Tuning an antibody Fv against a Cerasibacillus AsnC-type domain

The starting design is an antibody Fv whose loops sit across several helices and adjoining loops of its target, an HTH asnC-type domain-containing protein from Cerasibacillus. All structures and outcomes here come from computed predictions of the interface, not from measurements of affinity.

Target sequence: MACVNDTQLSGTDKKILAVIKNKALSTEKIAEEVGLPLFKVRSRLRELKSNGYIIEKDSLYQVNPTVNEE

Starting design: VH: DVKLVESGGGLVKLGGSLKLSCAASGFTFSKSIMSWVRQTPEKRLELVATINNSGDEAYHPDTMKGRFTISRDNAKNTLYLQMSSLKSEDTALYYCARTAPGYSFAFDYWGQGTTLTVSS VL: DVVMTQTPLSLPVSLGDPASISCRSSQSLLSSEGNTYLHWYLQKPGQSPKLLIYKVSNRFSGVPDKFSGSGSGTDFTLKISRVEAEDQGVYFCSQHLEGPITFGGGTKLEIK

Here is the predicted structure of the unmutated complex.
Amino acid sequence: MACVNDTQLSGTDKKILAVIKNKALSTEKIAEEVGLPLFKVRSRLRELKSNGYIIEKDSLYQVNPTVNEE
Amino acid sequence: DVKLVESGGGLVKLGGSLKLSCAASGFTFSKSIMSWVRQTPEKRLELVATINNSGDEAYHPDTMKGRFTISRDNAKNTLYLQMSSLKSEDTALYYCARTAPGYSFAFDYWGQGTTLTVSS
Amino acid sequence: DVVMTQTPLSLPVSLGDPASISCRSSQSLLSSEGNTYLHWYLQKPGQSPKLLIYKVSNRFSGVPDKFSGSGSGTDFTLKISRVEAEDQGVYFCSQHLEGPITFGGGTKLEIK
């Protein structure tokens, strides 16, 4: 049975999702706000996007509107 | 003025351990991304580790993973590098560096470094 | 890891002459947002590295305009319009796009 809980999200992933919860931000702005190096945030954004948690629109990242903020 | 001062280097035998420190002043340390970068005797520069502002997220390149641990104490404005299982190729000058989001995440300030020599 | 290749390794230059340093990356340093995370550092004799140029072409604070950076994708150039004794040192390019951050092997600039 597929479990939908936060155990698959890293601490970094949760920080990113919190930062963009109600807004869309560039990679640099996200990295600045979470206080992490650019390359680390880029890596996590790729995974979050690939897994459907976020979308990219006009080079900004936001929470996927079809995913409930849990 | 931004100031970064590394310490704790020295001569260590193969397989030994050593902890480096970097004392920071002249900026809000607890808001800054910090890194250790080393310079080999051949003068090549290599990232050793990076840590986020709060200290709860760290990155170690695969070649350093398991042997080196970056940490920080924001109350003391100090960055640390715990090194273990030291190898001859770890002989280098170790720099503390600050990441500047405002300069496209470049390293805008570096300390003067502390030397680690690993002997057989 | 992204490999950064600098040429030349050694660059003897007459006082007052221009200098040019090449840096090439094993993959594009252009982000999807249009930023290219290629930086240049200068390490003068006996000193630690210092930021010189960030994001290809932007001079760091206090860097004179005789230093200029250019390039895109995988090929980058640092130019010095007139070399002075104080410009001697090792120049490093570095990419900050992908982890781990990697550096070129350095170009040692010397007055001959």

Antibody residues are marked HC (heavy chain) or LC (light chain), and numbering is sequential along each chain shown.

The target's G35, L36 and P37 form a loop cradled by HC I33, T50, N52 and N53. Nearby, HC D56 forms a salt bridge with target K15, and HC E57 hydrogen bonds to target T12. In CDR-H3, HC P101 and F105 lie against the helix bearing target E28, A31 and E32. Target L38 meets HC F105 and LC Y37, while target F39 meets HC Y59 and LC I101. LC E33 and Y37 hydrogen bond to target T27 and E28 respectively, and LC E98 pairs with target R42 and R46.

Round 1 tries HC S54A in CDR-H2, where the serine only grazes target K15. The design ranks about the same, and the serine stays. Alanine makes no lasting contact with the target, so the hydroxyl seems to contribute little in this setting.

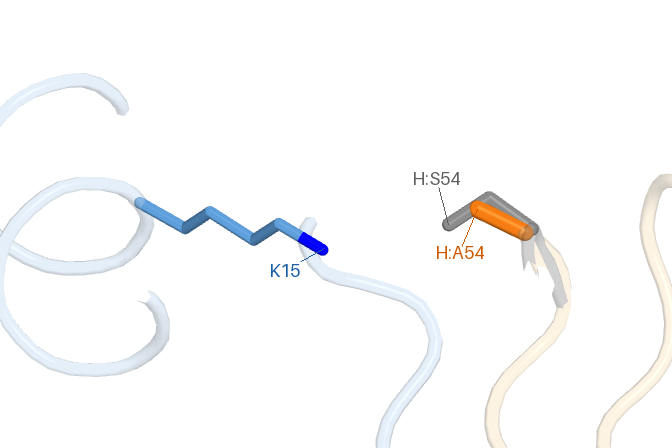
HC S54A beside target K15, with the old side chain in gray, the new one in orange and the target's residues in blue. In every panel, a dashed line is a polar contact in that particular model; only those that persist from model to model count as bonds in the text.

Round 2 makes HC F105Y, adding a hydroxyl to a ring that rests on target E28, A31, E32 and L38. The mutation is expected to hurt and is dropped. Tyrosine keeps target A31 and L38, reaches P37 and hydrogen bonds to the backbone of E32, but no longer lies against E28. HC P101 also loses its contact with target E32. The hydroxyl probably shifts the ring, at a cost that new contacts here and elsewhere do not repay.

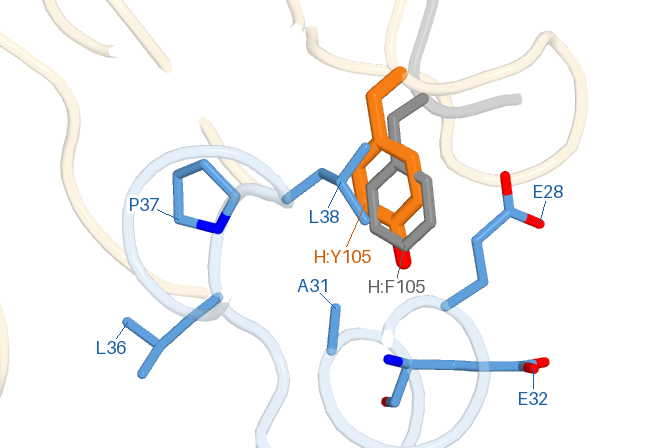
HC F105Y among target E28, A31, E32, P37 and L38.

In round 3, HC I33V removes a methyl group from the CDR-H1 residue lying against target G35, L36 and P37. The modelled interface improves, making this the best design so far. Valine touches the same residues, so the contacts alone do not explain the gain. A smaller branched side chain may let the target loop settle more comfortably.

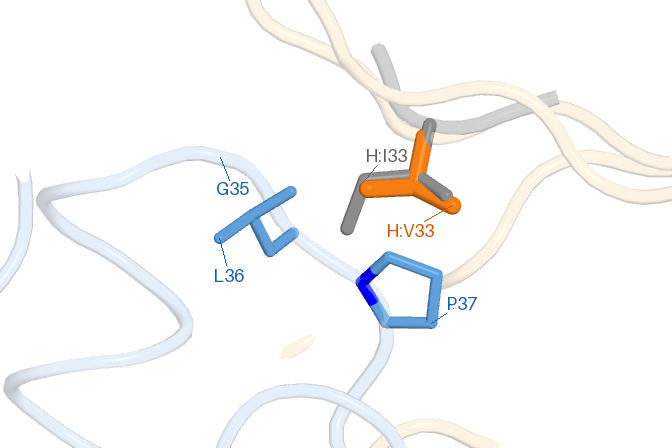
HC I33V against target G35, L36 and P37.

With HC V33 carried forward, round 4 tests LC G99L at a CDR-L3 glycine that just brushes target F39. The design ranks lower, and glycine is retained. Leucine does pack against target F39, but LC I101 loses its own contact with that ring. HC E57 also leaves target L36, while HC Y59 gains target P37 and K40. The added bulk appears to displace a neighbor, and the loop may also need glycine's backbone freedom.

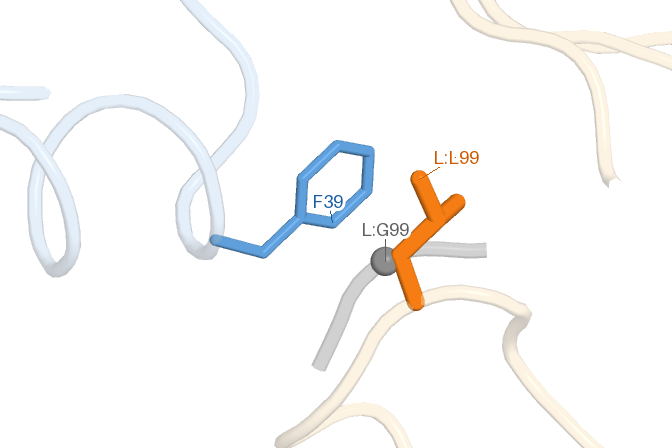
LC G99L next to target F39.

Round 5 introduces HC P101R, replacing the proline that leans on target E32. The predicted effect is strongly negative, and the mutation is discarded. Although arginine could in principle pair with that glutamate, it hardly reaches it and forms no salt bridge. Proline probably matters both as a compact packing surface and as a restraint on the shape of CDR-H3.

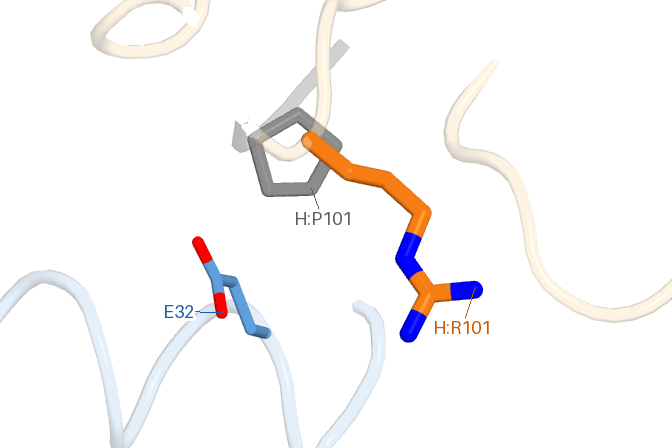
HC P101R beside target E32.

Round 6 turns to LC H96M in CDR-L3, where histidine has only marginal contact with target L38. The modelled interface deteriorates, so histidine stays. Methionine merely skims target L38 and F39. Meanwhile LC E33 loses its packing and its hydrogen bond to the backbone at target T27, and comes close to the like charge of target E56. The histidine may therefore help position the light chain loops, despite touching little itself.

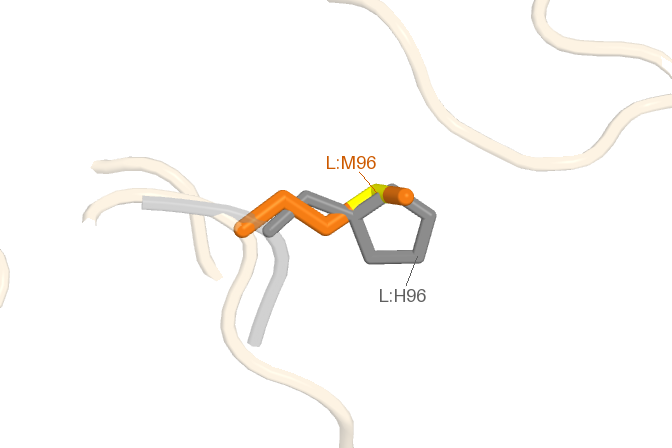
LC H96M, with no target residue close enough to be drawn.

In round 7, HC E57D shortens the CDR-H2 glutamate that hydrogen bonds to target T12 and rests against target L36. This mutation is expected to help, and it joins HC I33V in the best design so far. Aspartate preserves those contacts and adds a salt bridge to target K40, while HC S54 now hydrogen bonds to target K15. The shorter side chain seems to hold its carboxylate where it can serve both the threonine and target K40.

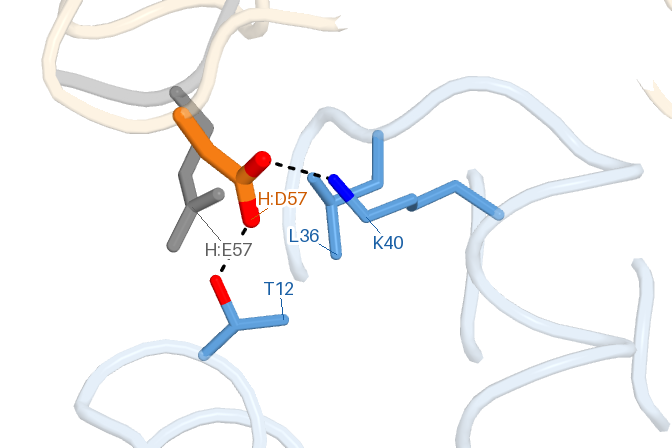
HC E57D with target T12, L36 and K40.

Round 8 makes HC D57T, exchanging the aspartate that engages target T12, L36 and K40 for a neutral residue of similar size. The result ranks lower, and aspartate is kept. Threonine still touches target L36, but the hydrogen bond and salt bridge disappear, as does the bond from HC S54 to target K15. A short side chain is apparently not enough without the carboxylate.

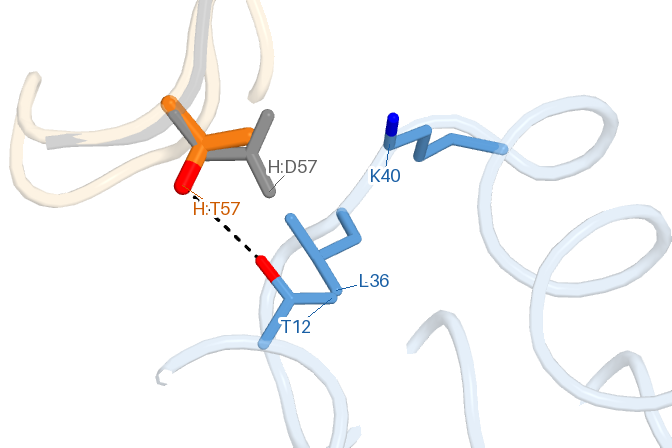
HC D57T with target T12, L36 and K40.

Round 9 tests HC N52S at a CDR-H2 asparagine that sits against target L36. The predicted effect is neutral, and the mutation is not adopted. Serine makes only glancing contact with target G35 and L36. The lost packing may matter little because HC V33 and D57 also cover that leucine.

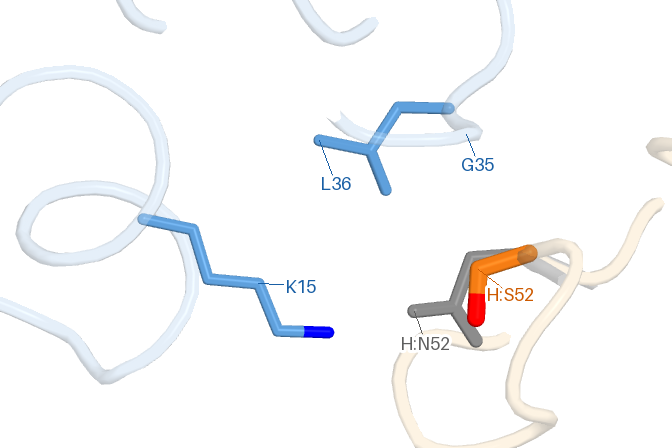
HC N52S near target K15, G35 and L36.

In round 10, LC F60Y alters a CDR-L2 residue with no persistent target contact. The ranking is essentially unchanged, and phenylalanine remains. Tyrosine does not engage the target either, which probably explains the lack of effect.

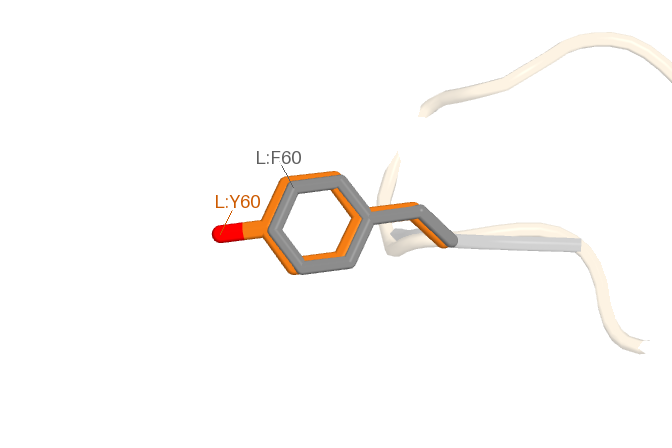
LC F60Y, with no target residue near enough to appear.

Round 11 tries HC F105N, where the ring now rests on target E28, A31 and L38. The predicted effect is negative, and the mutation is set aside. Asparagine holds on to target L38 alone, and a new backbone hydrogen bond from LC S32 to target S59 does not make up the difference. The small amide seems unable to cover the face of the helix as the ring does.

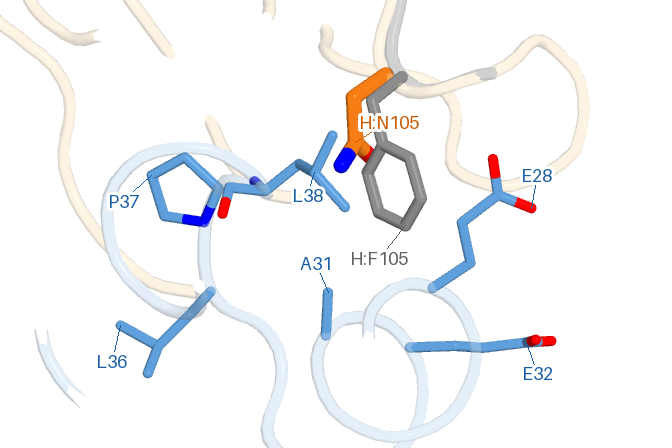
HC F105N among target E28, A31, E32, P37 and L38.

Round 12 replaces the same phenylalanine, still against target E28, A31 and L38, through HC F105H. The modelled interface holds about level, so the best design so far is unchanged. Histidine covers those residues plus target E32 and hydrogen bonds to the backbone of target E28. LC K55 gains a salt bridge to target E28, while HC S54 loses its bond to target K15. Taken with tyrosine and asparagine, this suggests that the site suits a flat ring no longer than phenylalanine.

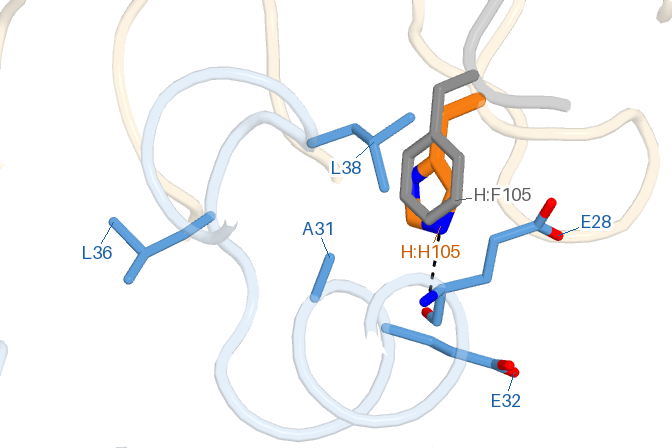
HC F105H among target E28, A31, E32 and L38.

In round 13, HC N53M changes a CDR-H2 residue that lies against target G35 and shares a backbone-to-backbone hydrogen bond with it. The mutation is expected neither to help nor to hurt, and it is left out. Methionine keeps these contacts and also reaches target V34. The position is probably tolerant because its hydrogen bond does not involve the side chain.

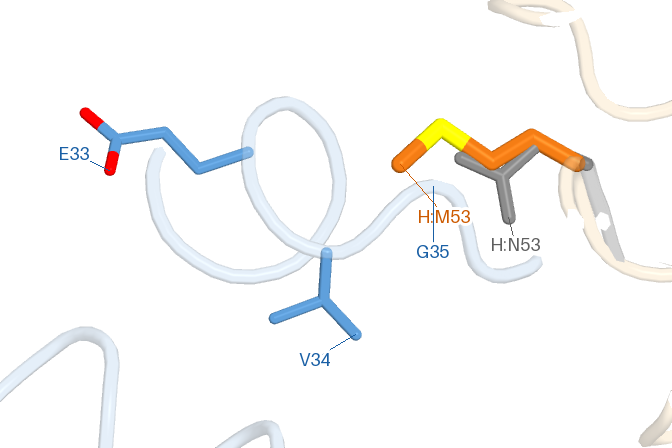
HC N53M beside target E33, V34 and G35.

Round 14 makes LC E98Q, removing the charge from the CDR-L3 glutamate that forms salt bridges with target R42 and R46. The design ranks about the same, and glutamate stays. Glutamine loses the salt bridges and only brushes target F39 and R42. The contacts do not explain why this costs so little, though ion pairs exposed to water often contribute less than they appear to.

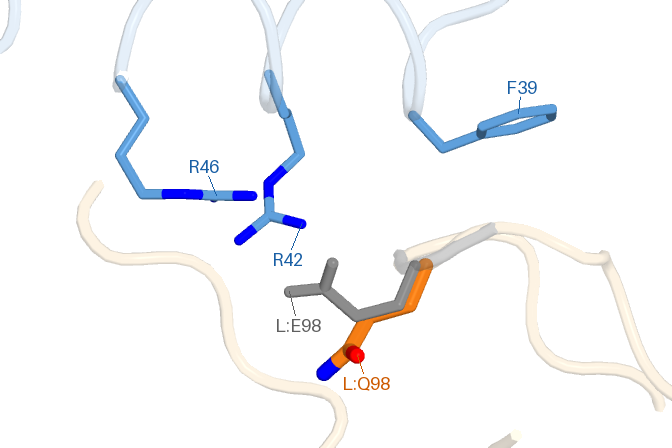
LC E98Q near target F39, R42 and R46.

Round 15 introduces HC D57P at the aspartate that bonds to target T12 and K40 and touches target L36. The modelled interface deteriorates sharply, and the mutation is rejected. Proline has no stable contact with the target, although neighboring HC A58 now meets target P37. It gives up even the packing that threonine retains, and its constrained backbone may also distort CDR-H2.

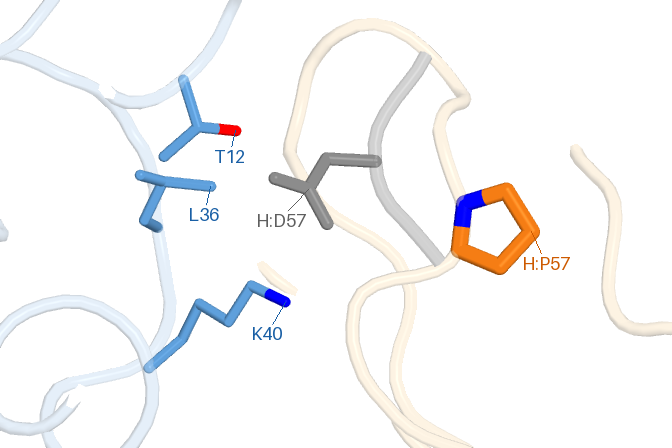
HC D57P with target T12, L36 and K40.

The best design overall carries HC I33V/E57D. It ranks far higher than the starting design, and its interface is predicted with confidence.

Final design: VH: DVKLVESGGGLVKLGGSLKLSCAASGFTFSKSVMSWVRQTPEKRLELVATINNSGDDAYHPDTMKGRFTISRDNAKNTLYLQMSSLKSEDTALYYCARTAPGYSFAFDYWGQGTTLTVSS VL: DVVMTQTPLSLPVSLGDPASISCRSSQSLLSSEGNTYLHWYLQKPGQSPKLLIYKVSNRFSGVPDKFSGSGSGTDFTLKISRVEAEDQGVYFCSQHLEGPITFGGGTKLEIK

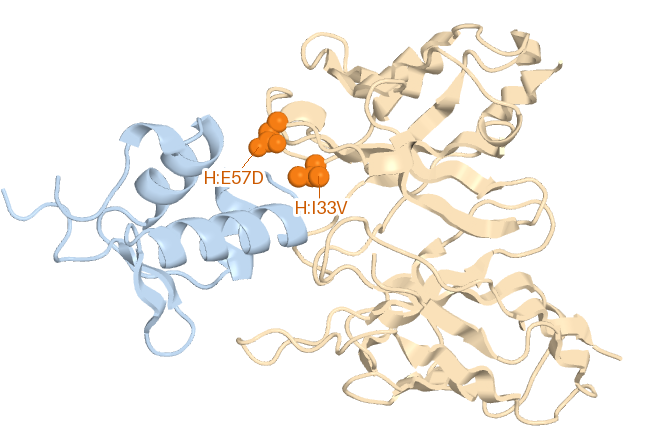
The whole final complex, with the target in pale blue, the antibody in pale orange and the side chains of HC I33V/E57D as orange spheres.

Against this target, the predictions favor a binder that fits closely around the target loop from G35 to P37. A small branched hydrophobic residue suits HC 33, with valine preferred to isoleucine. HC 57 is best served by aspartate, which reaches target T12 and K40 while resting on L36. Along the target helix from E28 to E32, the preference is for proline at HC 101 and a compact aromatic ring, phenylalanine or histidine, at HC 105.

The predictions tolerate the mutations tried at HC 52, 53 and 54 and at LC 60 and 98, but gain nothing clear from them. They argue against threonine and especially proline at HC 57, arginine at HC 101, and tyrosine or asparagine at HC 105. They also favor keeping LC H96 and G99, since the hydrophobic replacements tried beside target L38 and F39 come at the expense of contacts that other residues already make.